The binding site on this bacterial HTH asnC-type domain-containing protein poses a mixed chemical problem. It offers the exposed backbone of a β-strand next to a helical surface, with hydrophobic and charged side chains interspersed. A partner must cover the greasy parts while satisfying the polar ones. Here that partner is a 64-residue minibinder, which brings a helix and a small sheet to the site.

Target: MAPSKKPKVELDRFDLAILAILQKDNTTPQRQIGEAVNLSAPAVQRRIKRMEETGVIRANVALIDPVSVNQALTILVEVEVESEQIALLDAAKAAFTAAPEVQQCYYVTGDVDFMLVVIVPTMADYEAFTRRMFFGNANIKRFRTFVTMDPVKVGLSVPI

Starting binder: SKREYGKQLAEELLENYIENGMKLVKEPVIYKDESGLVVLSAMLEDPEGKKPSVDVVIAKADEN

All structures and effects on binding are computed estimates, not measurements. Residues numbered up to 64 are the binder's, and higher numbers are the target's. Each trial modifies the best design so far, beginning with the starting binder.

## Trial 1

Does the E12→S, Y17→A variant bind at least as well as the starting design?

Prediction: No, it falls short. Both positions lie in the binder's helix. S12 still touches the target's M123, but A17 gives up the tyrosine's contact with F135 and hydrogen bond to T130. Losing the ring is the likelier cause, though the substitutions are not tested separately.

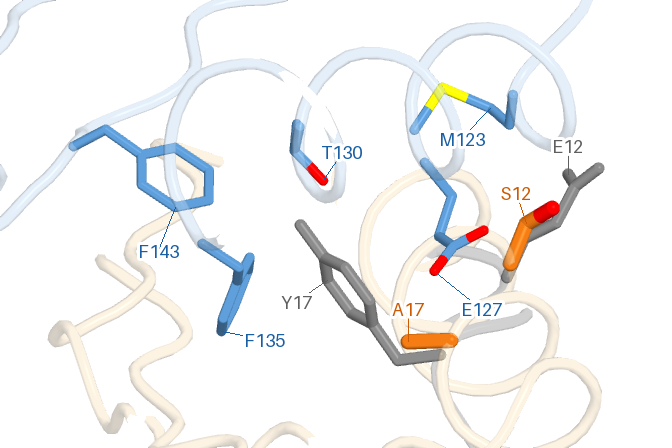
Y17→A and E12→S near M123, E127, T130 and F135, with old side chains gray, new ones orange and target residues blue. Here and below, any dashes link polar atoms that lie close in one sampled model; the text goes by what most predictions agree on, which may be fewer bonds.

## Trial 2

Does D33→Y give the target a stronger partner?

Prediction: No, a weaker one. D33, in the binder's first strand, forms a salt bridge with R144. Neutral tyrosine only grazes that arginine, and Y31 loses its hydrogen bond to it too. R144 seems to prefer an acid here.

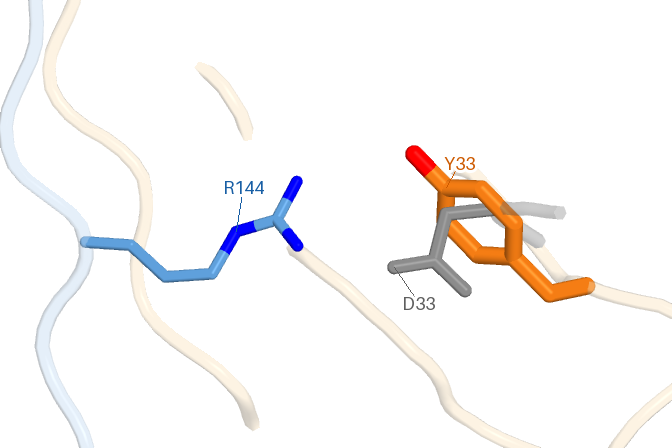
D33→Y beside R144, with the old binder laid onto the new pose.

## Trial 3

How would binding shift if the binder took on L13→Q, N20→Q and S53→D?

Prediction: It would likely weaken. In the helix, Q13 loses contact with Y126, and Q20 trades a hydrogen bond to E127 for one to the backbone of A124. D53 maintains the third strand's backbone pairing. New contacts appear elsewhere, but perhaps cannot repay the loss of hydrophobic leucine.

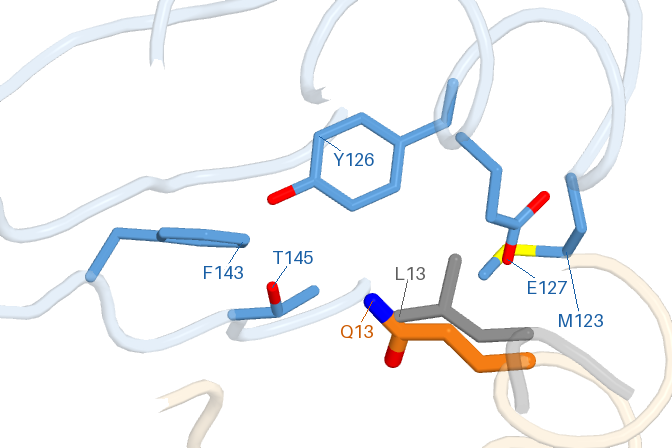
L13→Q near M123, Y126 and E127.

## Trial 4

How does the D46→E, K50→E variant compare with the best design so far?

Prediction: It binds more weakly. Position 46, in the second strand, brushes F135 either way. In the third strand, E50 loses lysine's light contact with residues 135 to 138, and S53 loses its backbone bond to K141. This end of the strand pairing may be loosening.

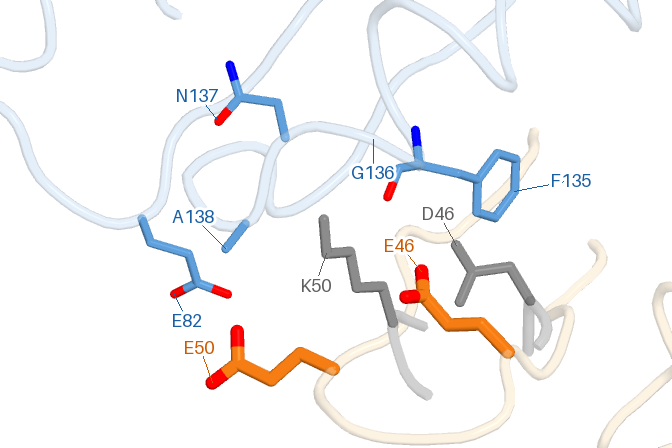
K50→E and D46→E near F135, G136, N137 and A138.

## Trial 5

Is binding preserved in the S53→I variant?

Prediction: Preserved and greatly improved. Like serine, I53 bonds through its backbone to K141 and F143 and rests against R142, while neighboring P52 now reaches F143. So small a change in contacts hardly explains the gain. Plausibly, β-branched isoleucine steadies the strand and covers more of the arginine's hydrocarbon stem. S53→I is carried forward.

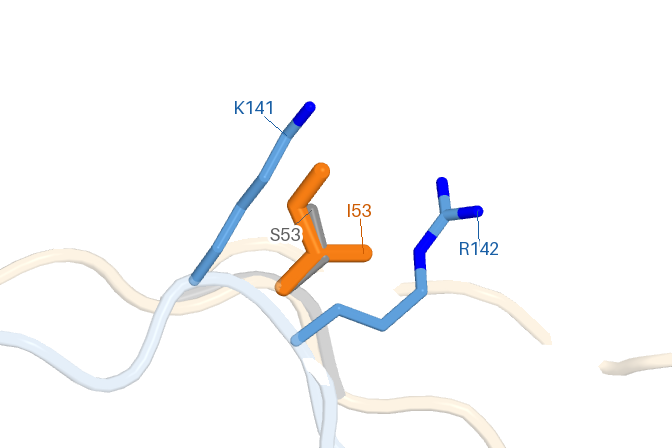
S53→I beside K141 and R142.

## Trial 6

Does the N20→H, L37→M, V54→M variant at least match the best design so far?

Prediction: No, it falls short. H20 hydrogen-bonds to both E127 and R131, and M37, in the second strand, stays against F146. In the third strand, however, M54 loses F135 and P52 loses F143. Poorer packing on these rings may outweigh the histidine's bonding.

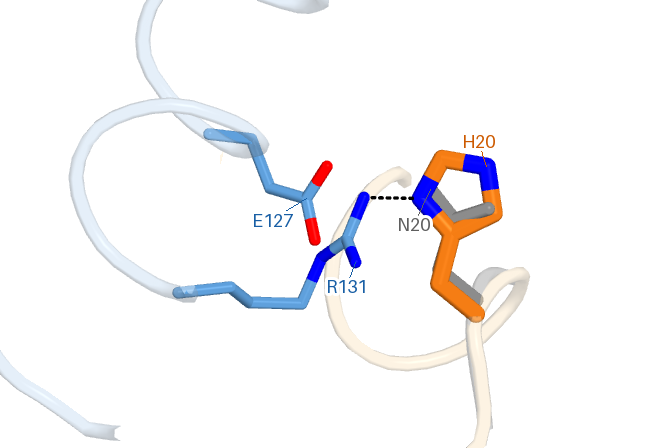
N20→H with E127 and R131.

## Trial 7

Would N16→L, M22→F and V54→H together make a stronger partner?

Prediction: No, a much weaker one. L16 extends the helix's reach to M123, and F22, in a loop, keeps R131 and F135. H54 gains a hydrogen bond to T145 but leaves F135. A bulky polar ring beside F143 is one suspect, though no substitution is isolated.

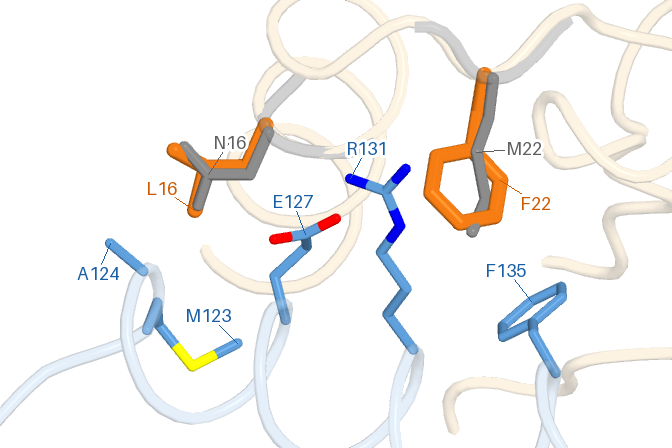
N16→L and M22→F near M123, A124, E127, R131 and F135.

## Trial 8

What would V54→A do to binding?

Prediction: It would likely weaken it. Valine touches both F135 and F143, whereas alanine reaches only F143. The binder's V39 also loses contact with R144. In this setting, the smaller side chain probably leaves the aromatic patch less well covered.

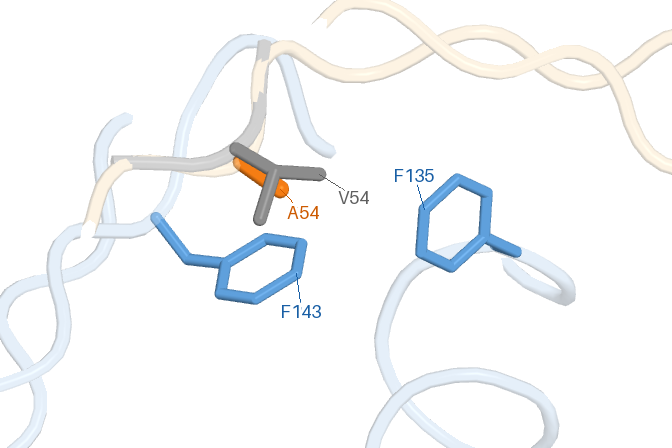
V54→A beside F135 and F143.

## Trial 9

How well does the Y17→N, L44→M variant bind, relative to the best design so far?

Prediction: Less tightly. M44, in the second strand, still meets F135. N17 hydrogen-bonds to E127 but gives up T130 and F135. As in trial 1, removing the tyrosine accompanies a decline, suggesting that a small polar group cannot replace its ring.

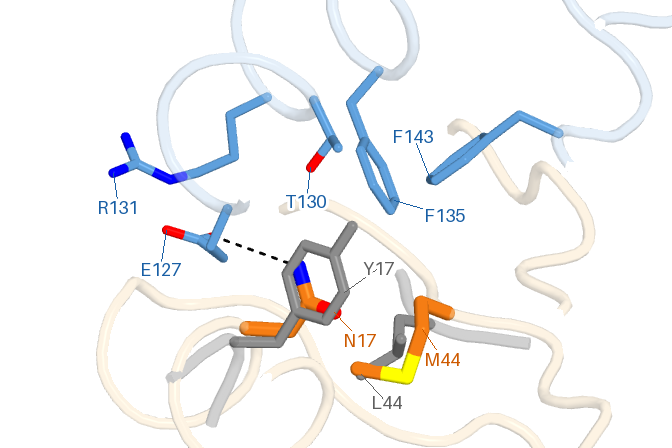
Y17→N and L44→M near E127, T130, R131 and F135.

## Trial 10

Does binding survive P52→A and D55→E?

Prediction: It survives and improves. Both sit in the third strand. A52 keeps F135 but lets go of F143. E55 retains aspartate's salt bridges to R142 and R144 and adds backbone hydrogen bonding to T145. Alanine and glutamate may suit a strand better than proline and aspartate, though their shares are unknown. Both are carried forward.

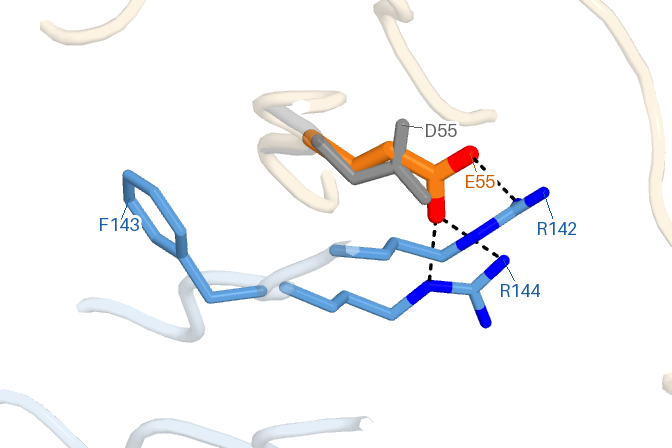
D55→E with R142, F143 and R144.

## Trial 11

Is the N16→Y, A52→F variant at least as good as the best design so far?

Prediction: No, it falls far short. Y16 adds contact with M123, and F52 stays on F135. Yet the binder's L44 and K50 lose F135, and M22 loses R131. One or both new rings may crowd their neighbors off the target.

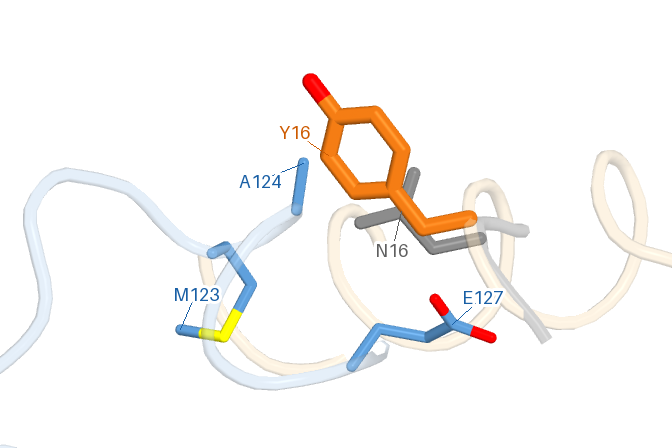
N16→Y near M123, A124 and E127.

## Trial 12

Do N16→L, S35→R and V54→A give the target a stronger partner?

Prediction: Yes, a stronger one. L16 adds hydrophobic contact with M123. Loop position 35, previously out of steady contact, now forms a salt bridge with E78, despite the nearby positive charge of R144. A54 again loses F135. Since V54→A alone hurt in trial 8, the gain probably comes from L16, R35 or both, although the background has changed. All three are carried forward.

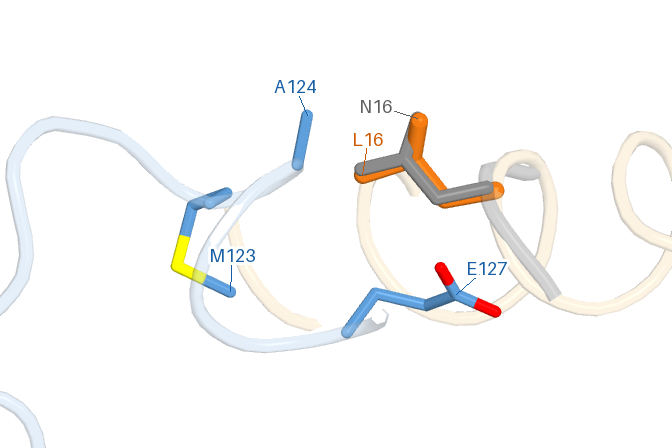
N16→L near M123, A124 and E127.

## Trial 13

How would binding respond to L13→Y?

Prediction: It would likely weaken. Leucine nestles against M123, Y126 and E127. Tyrosine loses E127, and the binder's E12 parts from M123. The larger, rigid ring probably fits less well between the helices.

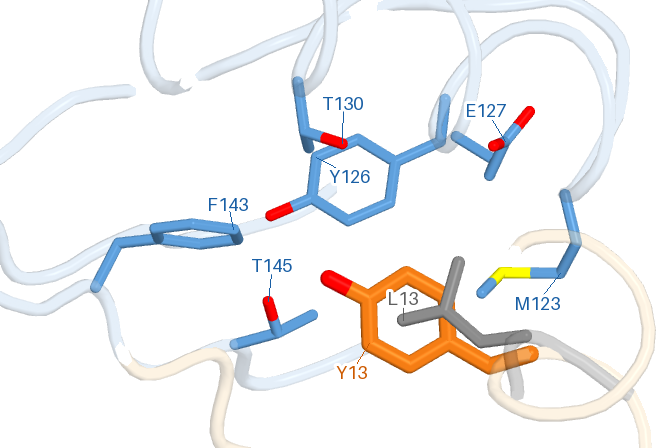
L13→Y among M123, Y126, E127 and T130.

## Trial 14

How does the L9→K variant compare with the best design so far?

Prediction: It binds about equally well. K9, in the helix, keeps leucine's contacts with M123 and V147, presumably through its hydrocarbon stem while its charge stays in water. With no clear gain, L9 remains.

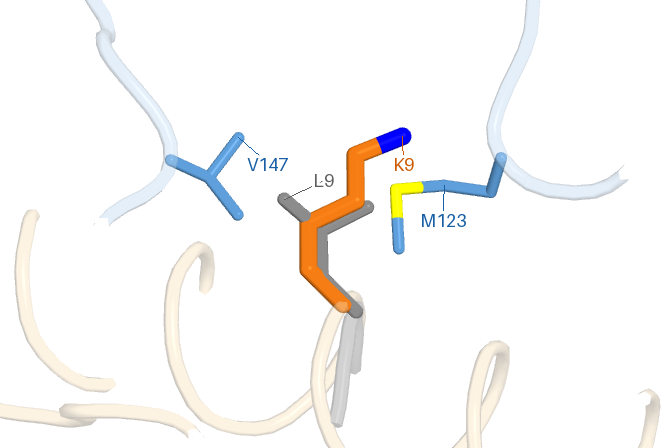
L9→K beside M123 and V147.

## Trial 15

Is binding preserved with D33→F, E55→L and V56→L?

Prediction: No, it is sharply reduced. L56 leans more fully against T145, and the backbone pairing persists. But F33 and L55 carry no charge, so their salt bridges to R144, and that of position 55 to R142, vanish. The Y31–R144 and R35–E78 links also go. Leaving the arginines without acidic partners is the likely cost.

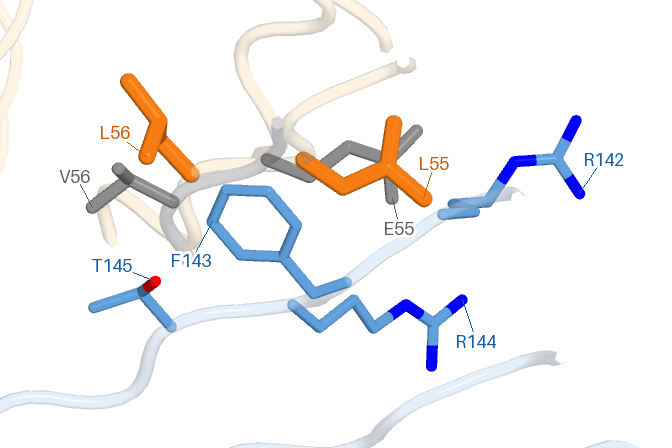
E55→L and V56→L along R142, F143, R144 and T145.

## Trial 16

Can the L13→F, L16→A, K51→Q variant equal the best design so far?

Prediction: No, it falls well below it. F13 keeps leucine's contacts and adds T130, but A16 loses M123 and A124, and E12 also loses M123. Position 51, in the third strand, remains peripheral. More bulk at 13 and less at 16 may unseat the helix.

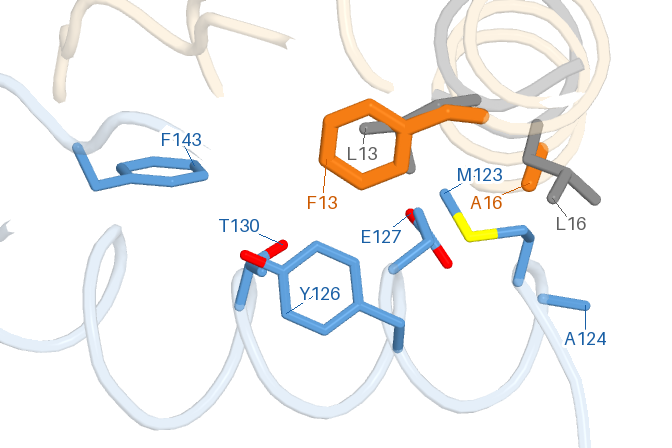
L13→F and L16→A near M123, A124, Y126, E127 and T130.

## Trial 17

Does pairing L13→Y with K26→E yield a stronger partner?

Prediction: No, a weaker one. Loop position 26 makes no lasting target contact with either charge. Y13 again loses E127, so the tyrosine probably explains the decline, as in trial 13.

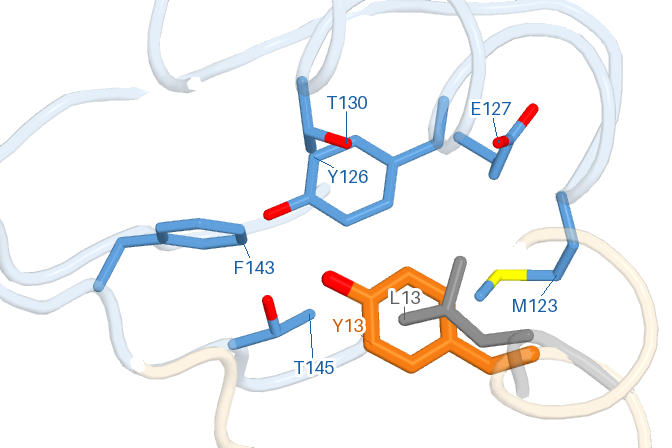
L13→Y among M123, Y126, E127 and T130.

## What the target wants

The best design overall comes from trial 12. It carries N16→L, S35→R, P52→A, S53→I, V54→A and D55→E, and is predicted to bind far better than the start, with a confidently modelled interface.

Final binder: SKREYGKQLAEELLELYIENGMKLVKEPVIYKDERGLVVLSAMLEDPEGKKAIAEVVIAKADEN

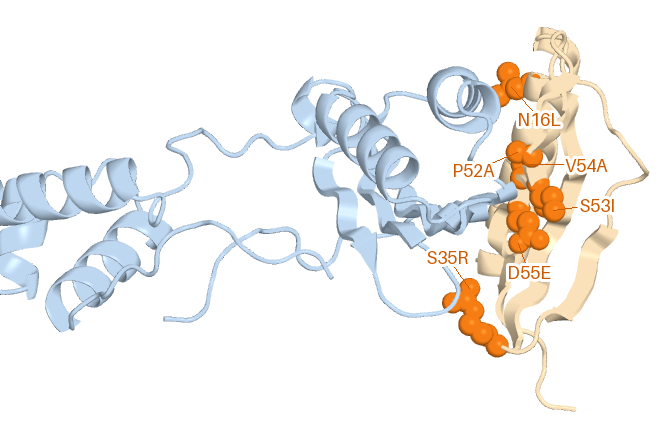
The final complex, target pale blue and binder pale orange, with side chains that differ from the start as orange spheres.

The predictions favor a binder strand, positions 53 to 57, paired with the backbone of the target's K141, F143 and T145. Isoleucine at 53 gives the clearest single gain. Acids at 33 and 55 complement R144 and R142, and arginine at 35 can reach E78.

On the helix, they favor leucine at 13 and probably 16, against M123, and tyrosine at 17, spanning T130 and F135. Position 9 tolerates lysine. M22, L44 and a small residue at 52 also cover F135. Valine may still be preferable at 54, although the final design has alanine.

The predictions argue against replacing the acids at 33 and 55 with hydrophobic residues, shrinking Y17, or putting a ring at 13. More tentatively, since these changes never come alone, they also disfavor rings at 16 and 52 and larger side chains at 54.